Building a nanobody against DinB, one round at a time

The most distinctive residue at this site is a lysine. It offers a binder two things at once: a positive charge, and a long greasy chain to rest against. Around it, on a mostly helical surface, lie acidic side chains, aromatic rings and a stretch of asparagines. The target is the damage-inducible protein DinB from Acidobacteriota, and the sequence used may be only one domain of it.

Target sequence: MAVTPEALRTHLDYTVWASRRLVNAASSLPAEELTRDFRSADHSILGTLVHVYAADRVWFGRIHGNPPARFIDPENDMRLEVLQNNWPALYKCWQEWASGLSEDSIGSKISYKDLKGNPYETPLWQIVLHVVNHGTHHRGQVSGFLRALGHTPPPVDLIAYYREISHATHK

The binder is a nanobody, numbered here sequentially along the chain rather than by an antibody scheme.

Starting binder: QVQLQESGGGLVQAGGSLRLSCAASGSILSLYPIGWYRQAPGKQREFVAISTSEQTFLAGSVKGRFTISRDNAKNTVYLQMNSLEPEDTAVYYCNVLKKGKEYWGQGTQVTVSA

In silico complex, binder last:
């Protein structure tokens, strides 16, 4: 096995930490800046963060055999309040679930279908790493959009997270 | 500001049932996730269940025995606990997650005797 349960838990904690920092930064933006179209696939800071939330929700559903019927509900998901309330609740579910991961469970394959109905089987550890990596990809876009608006984004590098928890544990 | 009050705890024999209630101030339940947690003596507080506007999730240890539901008109969330075991003995807390902050009730004691 190329990864341990503890490493997966730590990286999930990281992705939660990083997403929260960017949601906090987004929450202080004027509405026009939050929704400004940067001509990316998800258009705006709001759209990009909602995309990450929606992906995290879909993957959690796939792991538990209860995927949502649709990726995004545009009438209900495209709101800062969803990122402030529903996303942290979903992340708490991810973290509580991850506390029970074992060497055996992370190697188990998850059966799911993509949005077009194509079937896949993927080892659980790969799904968890994908969720974290997917978030990192889009958080990079959000950081870039913040700079384009003239704001300094909060640090969200993985090494910054490791440095922070290392400081906390030396107490 | 959010205020939460749990009720419905008590003493019950193993195999029995209880229904806990969490009454919230204001009309916040339709907007925000509401969760149930529990803390047994000498243990850390652990997740039991969460309800959002779209979904519910229960901890593996209670799946199939517990159900979470909400009544938005009464601004109340319920935890139905069936097939109770002595290991379910704990103080049960509800919380609401509003704009990234957690608000907690005072807790209600559940005791399951063998």

The lysine is the target's Lys92. In the starting model, the binder's Glu102, in CDR3, forms a salt bridge with it. In CDR2, the binder's Phe57 sits against the target's Phe60, Cys93 and Trp97, while Glu54 pairs with Arg57 but lies near the acidic Asp73 and Asp77. Every structure and every verdict below is computed: the labels reflect how good an interface is predicted to be, and no experiment stands behind them. Each round alters the working design, and its changes are kept only if the variant is predicted to bind better.

Round 1 combines isoleucine 50 to valine, glutamate 54 to arginine and phenylalanine 57 to valine, all in CDR2, with leucine 97 to methionine in CDR3. Set against the working design, this variant is predicted to be a much weaker binder of the target. The original Ile50 touches Ala89, and Leu97 covers Pro88 and Ala89. The variant has no reliably modelled placement, so its new contacts can't be read. Arginine 54 would face the target's Arg57 with like charge, a possible contributor among four changes. The working design stays as it was.

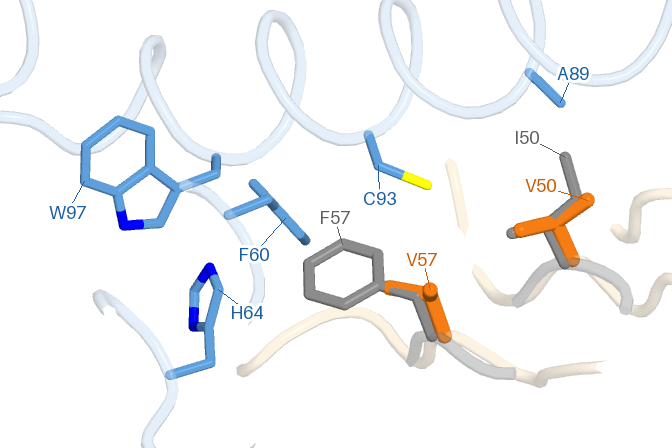
Phenylalanine 57 to valine and isoleucine 50 to valine, laid onto the earlier pose, old side chains gray, new ones orange, and the target's Phe60, His64, Ala89, Cys93 and Trp97 blue. Here and below, any dashes link polar atoms that lie close in one sampled model; the text follows the consensus of the predictions, so the two can differ.

Round 2 flags tyrosine 32 to tryptophan in CDR1, phenylalanine 57 to tryptophan in CDR2 and leucine 97 to glutamate in CDR3: probably much looser than the working design, on the model's prediction. Tyr32 had rested on the target's Asn85. Again the model settles on no trustworthy placement. Glutamate 97 would put a charge where a greasy side chain met Pro88 and Ala89, which may hurt, but the three changes can't be separated. None is kept.

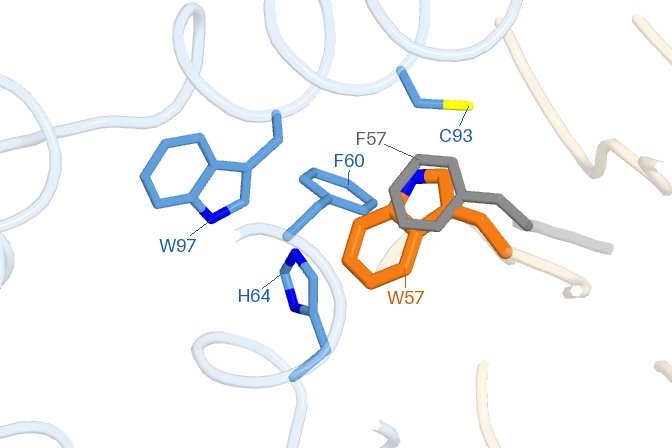
Phenylalanine 57 to tryptophan, with the target's Phe60, His64, Cys93 and Trp97.

Round 3 makes one change, phenylalanine 57 to arginine, in the working design. Toward the target, the variant is predicted to be much the weaker binder. Phe57 brings an aromatic ring to Phe60, Cys93 and Trp97. Arginine is long and charged, and in these surroundings it perhaps can't replace that ring. With no dependable pose to inspect, this remains a guess. Phe57 stays.

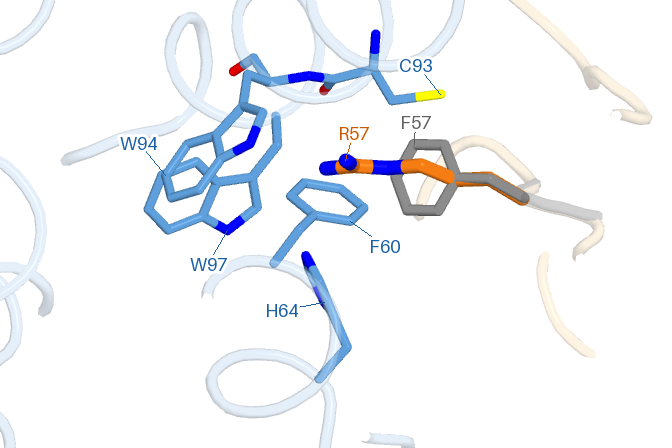
Phenylalanine 57 to arginine, laid onto the earlier pose, with the target's Phe60, His64, Cys93, Trp94 and Trp97.

Round 4 returns to the same spot. Were the binder to take on phenylalanine 57 to tyrosine, the expected result would be no real change in binding. The new ring still lies against Phe60 and Cys93, though its contact with Trp97 is gone. Tyrosine keeps the aromatic character and most of the shape, which probably explains the tie. The working design keeps its phenylalanine.

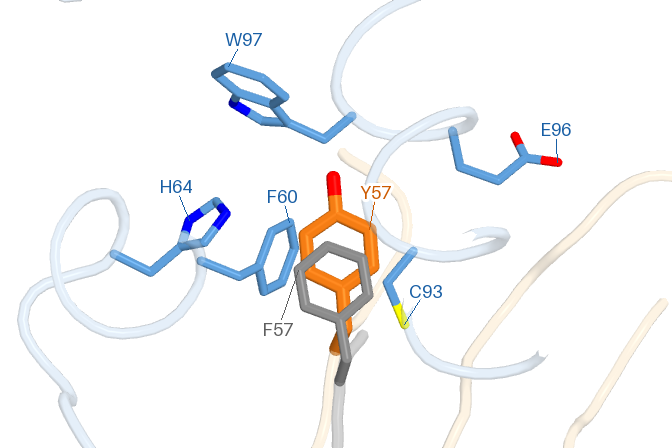
Phenylalanine 57 to tyrosine, with the target's Phe60, His64, Cys93, Glu96 and Trp97.

Round 5 moves to CDR1. Grafting proline 33 to alanine onto the working design is predicted to improve its grip on the target. Pro33 touched Asn85 and Ala89; the alanine keeps only Ala89. Elsewhere, the binder's Tyr37 gains a hydrogen bond to Glu96 and Ile50 reaches Lys92, while Phe57 loses Cys93 and Gly100 loses a backbone hydrogen bond with Gln84. The smaller residue may let its neighbours settle better. Alanine 33 is carried forward.

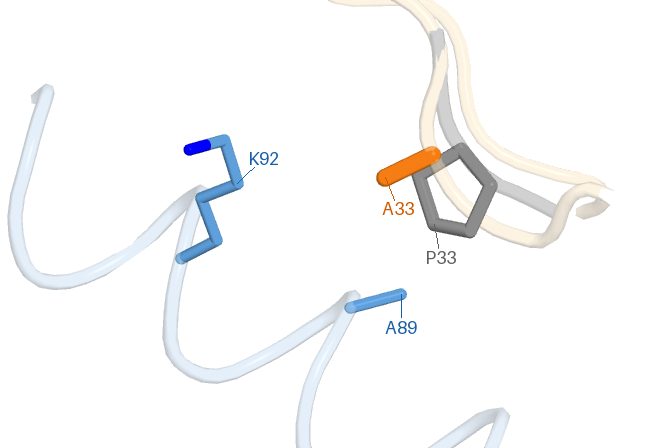
Proline 33 to alanine, with the old binder laid onto the new pose and the target's Ala89 and Lys92.

Round 6 puts together tyrosine 32 to glycine, alanine 33 to proline, threonine 52 to alanine and leucine 97 to alanine. Compared with the working design, this variant is predicted to be a far weaker binder of the target. Tyr32 had touched Asn85 and Asn86, Thr52 had touched Ala89, and Leu97 had covered Pro88, Ala89 and Lys92. The modelled placement is too uncertain to show what replaces them. Three of the four changes shrink a contacting side chain, so lost surface is a plausible reason. All four are dropped.

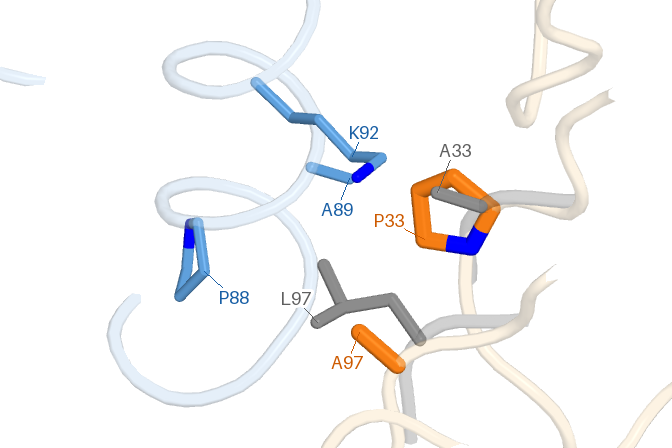
Alanine 33 to proline and leucine 97 to alanine, laid onto the earlier pose, with the target's Pro88, Ala89 and Lys92.

Round 7 flags leucine 97 to tyrosine in CDR3: probably looser than the working design, by prediction. Leu97 met Pro88, Ala89 and Lys92, but the tyrosine meets only Pro88. The whole pose shifts, and Tyr37 gives up hydrogen bonds to Lys92 and Glu96. The bulkier ring probably fits poorly where leucine sat. Leu97 stays.

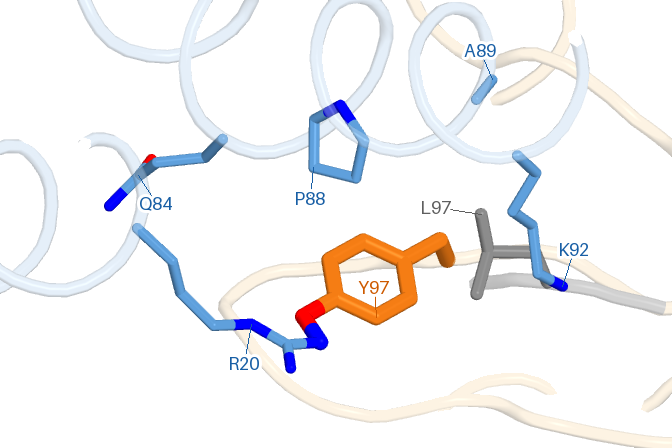
Leucine 97 to tyrosine, with the target's Arg20, Gln84, Pro88, Ala89 and Lys92.

Round 8 introduces leucine 29 to serine in CDR1, with leucine 97 to isoleucine and glutamate 102 to aspartate in CDR3, into the working design. Toward the target, the result is predicted to be the weaker binder. Yet residue 29 has no lasting contact either way, isoleucine 97 keeps all of leucine's contacts, and aspartate 102 still pairs with Lys92. Losses appear in CDR2, where Thr52 leaves Ala89 and Glu54 loses a hydrogen bond to Tyr53. These contacts don't clearly explain the drop, and no single change can be blamed. The working design is unaltered.

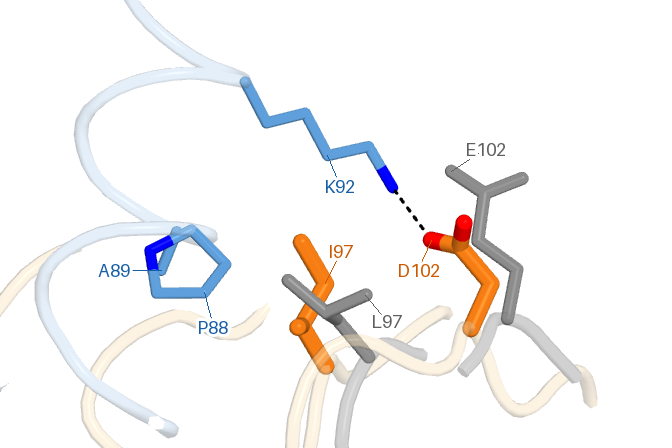
Leucine 97 to isoleucine and glutamate 102 to aspartate, with the target's Pro88, Ala89 and Lys92.

Round 9 asks about three positions. Were the binder to take on alanine 33 to aspartate, isoleucine 50 to valine and glutamate 102 to phenylalanine, the expected result would be a large loss of binding. Ile50 had rested on Lys92 and Cys93, and Glu102 had held its salt bridge with Lys92. Phenylalanine has no charge to offer that lysine, a likely part of the problem, though the pose is unreliable and the changes came together. None survives.

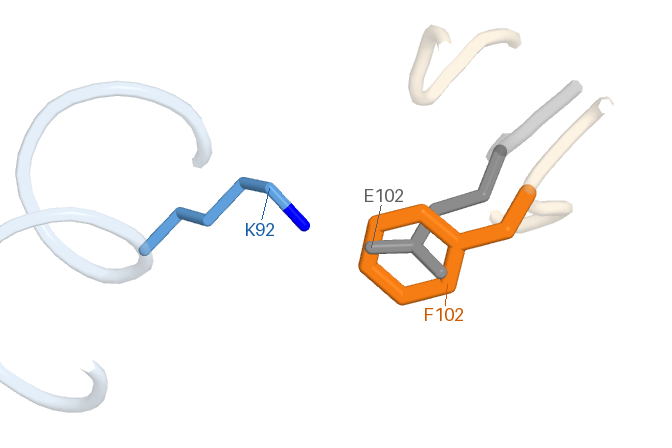
Glutamate 102 to phenylalanine, laid onto the earlier pose, with the target's Lys92.

Round 10 turns to the tip of CDR2. Grafting glutamine 55 to phenylalanine onto the working design is predicted to improve its grip on the target. Gln55 touched only Phe60. The phenylalanine reaches Arg57, Phe60, Gly61 and Leu90, and the neighbouring Glu54 now also lies against Arg57. A large aromatic side chain probably suits this partly greasy surface better than a polar amide. Phenylalanine 55 joins the working design.

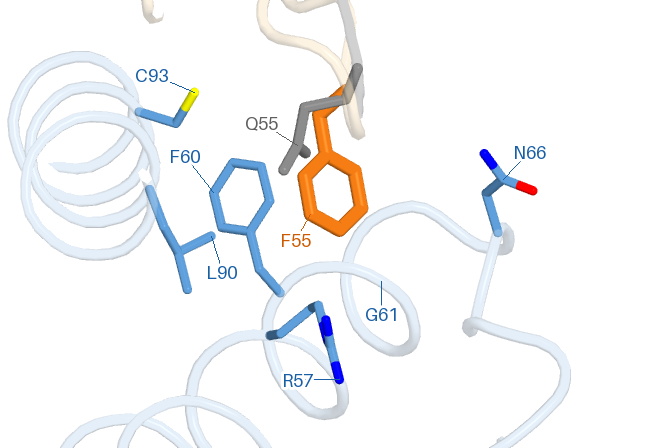
Glutamine 55 to phenylalanine, with the target's Arg57, Phe60, Gly61, Asn66, Leu90 and Cys93.

Round 11 tests leucine 31 to asparagine in CDR1. Beside the working design, the variant is predicted to be an equivalent binder of the target. Leu31 made no lasting contact, whereas the asparagine hydrogen-bonds to Glu81 and Asn86 and touches Asn85. Against that, Tyr32 loses Asn86, and Leu97 trades Ala89 for Lys92. The new polar contacts may simply be offset by those shifts. Leucine 31 remains for now.

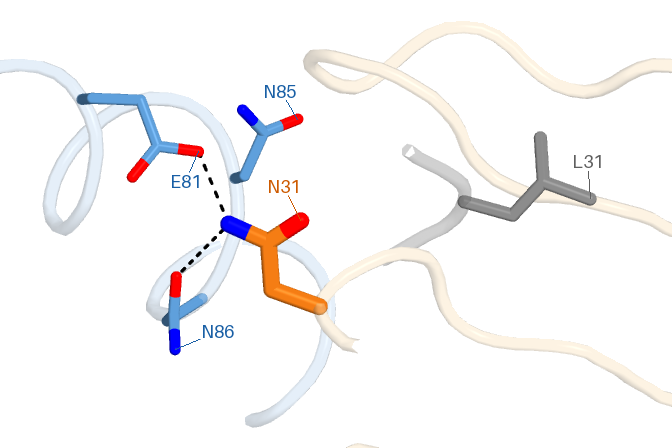
Leucine 31 to asparagine, with the old binder laid onto the new pose and the target's Glu81, Asn85 and Asn86.

Round 12 flags leucine 97 to alanine, this time alone: probably looser than the working design, the model predicts. Leu97 covered Pro88 and Ala89; alanine holds no steady contact with the target. Tyr37 picks up Lys92, apparently not enough to compensate. The simplest inference is that alanine is too short here. Leucine is retained.

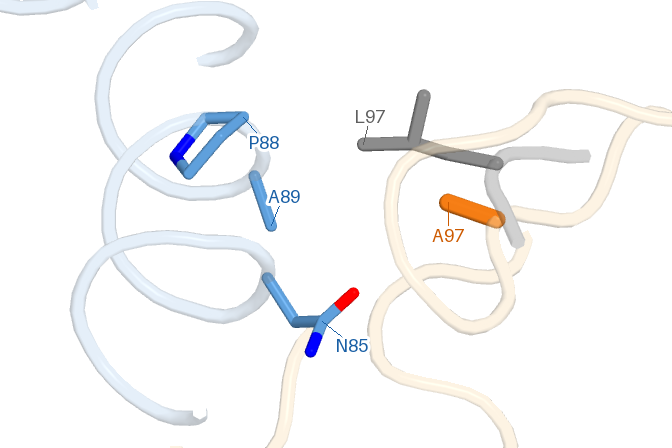
Leucine 97 to alanine, with the target's Asn85, Pro88 and Ala89.

Round 13 brings leucine 31 to asparagine, glutamate 54 to glutamine, phenylalanine 57 to tyrosine and leucine 97 to isoleucine into the working design. Toward the target, this variant is predicted to be the stronger binder. Asparagine 31 touches Glu81 and makes a backbone hydrogen bond to Asn85. Glutamine 54 gives up the salt bridge with Arg57 but hydrogen-bonds to Tyr53, Arg57, Asp77 and Asn86. Tyrosine 57 meets Phe60, His64, Cys93 and Glu96, and isoleucine 97 covers Pro88, Ala89 and Lys92. A neutral amide may suit position 54 because it lies among both positive and negative groups. The pose shifts too, so credit belongs to the set. All four go forward.

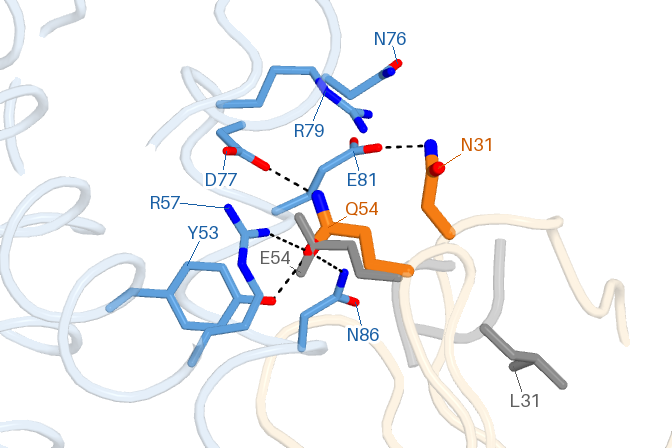
Glutamate 54 to glutamine and leucine 31 to asparagine, with the old binder laid onto the new pose and the target's Tyr53, Arg57, Asn76, Asp77, Arg79, Glu81 and Asn86.

Round 14 proposes threonine 52 to alanine, tyrosine 57 to tryptophan and isoleucine 97 to threonine. Were the binder to take these on, the expected result would be a large loss of binding. Alanine 52 loses Thr52's contact with Asn86. Tryptophan 57 keeps its predecessor's contacts and even adds Trp97, while threonine 97 swaps the contacts with Pro88, Ala89 and Lys92 for one hydrogen bond to Lys92. Lost greasy surface at 97 may matter, but the trio can't be untangled. The working design holds.

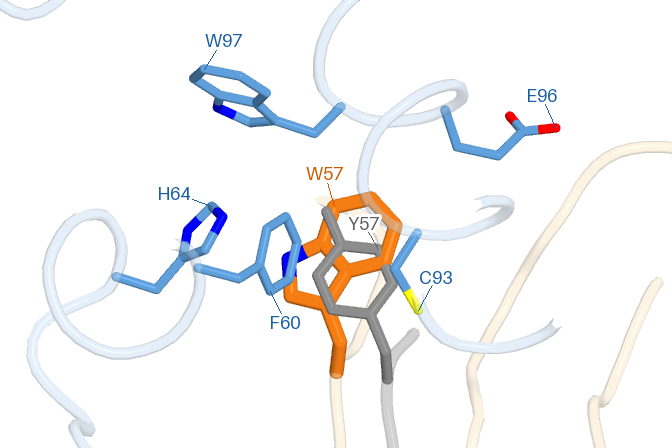
Tyrosine 57 to tryptophan, with the target's Phe60, His64, Cys93, Glu96 and Trp97.

Round 15 is a single change in CDR2. Grafting serine 53 to valine onto the working design is predicted to loosen its grip on the target severely. Both side chains only graze Asn86. Nearby, Phe55 loses Ala89 and Ala59 loses Glu96, while Tyr32, Ile50 and Gln54 each gain a contact. Valine is greasy beside a polar asparagine, which may count against it, but the contacts don't account for so large a drop. Serine 53 stays.

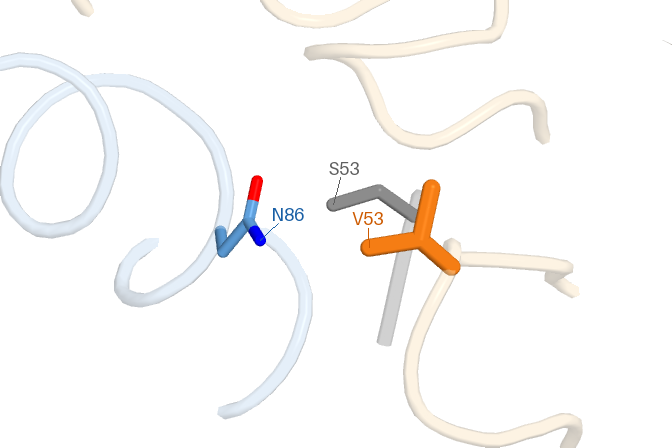
Serine 53 to valine, with the target's Asn86.

Round 16 joins asparagine 31 to arginine, phenylalanine 55 to leucine, isoleucine 97 to valine and glycine 100 to proline. Against the working design, the variant is predicted to be a much weaker binder of the target. Arginine 31 pairs with Glu81 but sits near the like-charged Arg79. Leucine 55 and valine 97 make only slight contacts, and proline 100 loses the backbone hydrogen bond with Gln84. Smaller greasy side chains at 55 and 97 probably cover less surface, though no one change can be singled out. All are set aside.

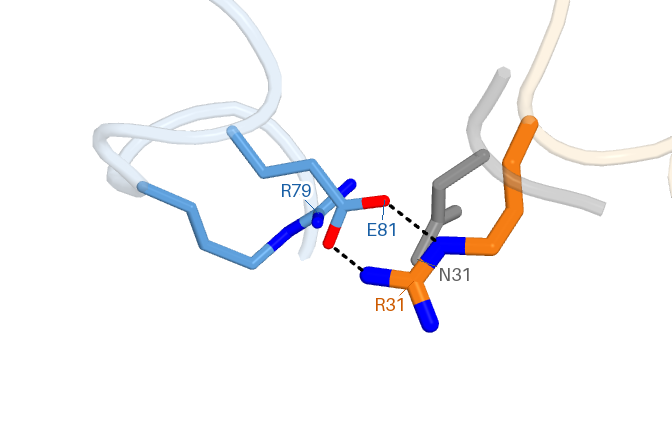
Asparagine 31 to arginine, with the target's Arg79 and Glu81.

Round 17 flags asparagine 31 to tyrosine, alanine 33 to arginine, glutamine 54 to valine and tyrosine 57 to glutamine: probably far looser than the working design, again as a prediction. No dependable pose emerges. Valine 54 can't reproduce the side-chain hydrogen bonds of Gln54, a reasonable suspect but not an isolated one. The working design is unchanged.

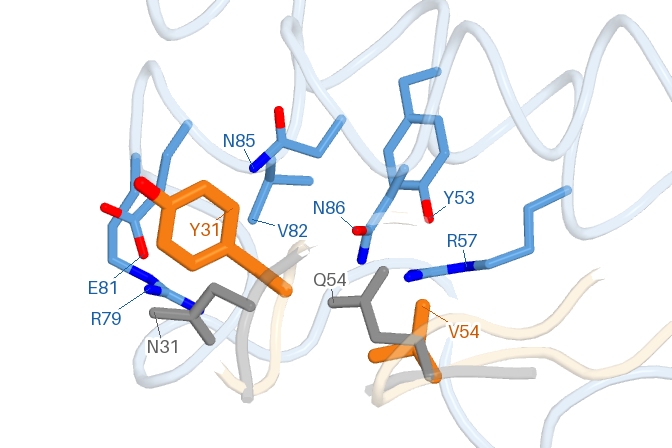
Glutamine 54 to valine and asparagine 31 to tyrosine, laid onto the earlier pose, with the target's Tyr53, Arg57, Arg79, Glu81, Val82, Asn85 and Asn86.

Round 18 builds leucine 29 to serine, serine 53 to asparagine and tyrosine 57 to arginine into the working design. Toward the target, the variant is predicted to be the stronger binder. Residue 29 still makes no steady contact. Asparagine 53 hydrogen-bonds to Asn86, and arginine 57 lies against Phe60 and Cys93 while forming a salt bridge with Glu96. Opposite charges plausibly favor arginine here, although it fared badly at this position in round 3, when the surrounding loops were different. The three changes are adopted together.

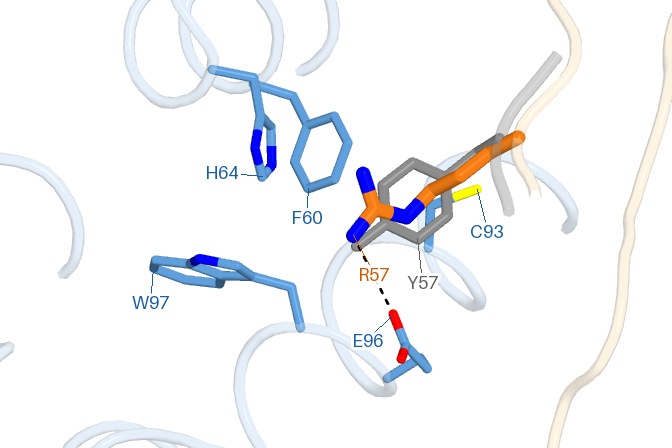
Tyrosine 57 to arginine, with the target's Phe60, His64, Cys93, Glu96 and Trp97.

That variant is the overall best, predicted to bind far more strongly than the start.

Final binder: QVQLQESGGGLVQAGGSLRLSCAASGSISSNYAIGWYRQAPGKQREFVAISTNQFTRLAGSVKGRFTISRDNAKNTVYLQMNSLEPEDTAVYYCNVIKKGKEYWGQGTQVTVSA

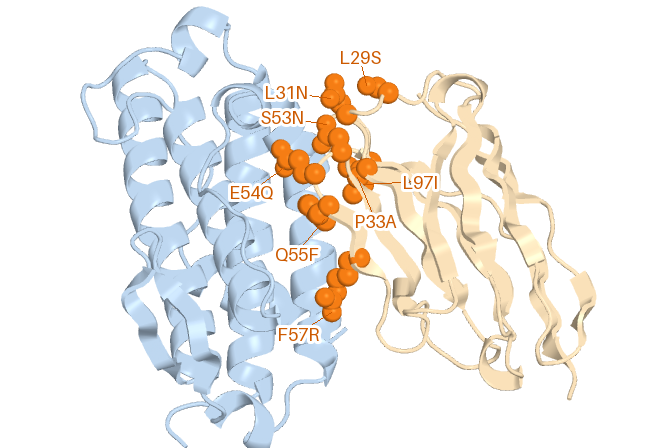
The whole final complex, target pale blue and binder pale orange, with the side chains that differ from the start as orange spheres.

What does this target want from a binder? The predictions favor a medium-sized greasy side chain at 97, leucine or isoleucine, over Pro88, Ala89 and Lys92; tyrosine and alanine each did worse there alone. They favor phenylalanine over glutamine at 55, and alanine over proline at 33, where aspartate and arginine appeared only in losing sets.

Along the polar edge, asparagine at 31 and 53 and glutamine at 54 belong to winning combinations, but asparagine 31 alone made no difference. Valine at 53 is the clearest change to avoid. Position 57 depends on context: phenylalanine and tyrosine were interchangeable early on, and arginine succeeded only later, in company. Glutamate 102 is worth keeping for its salt bridge with Lys92, since both sets that replaced it did worse. Glycine 100 also looks worth keeping, with the caution that proline was tried there only alongside other changes.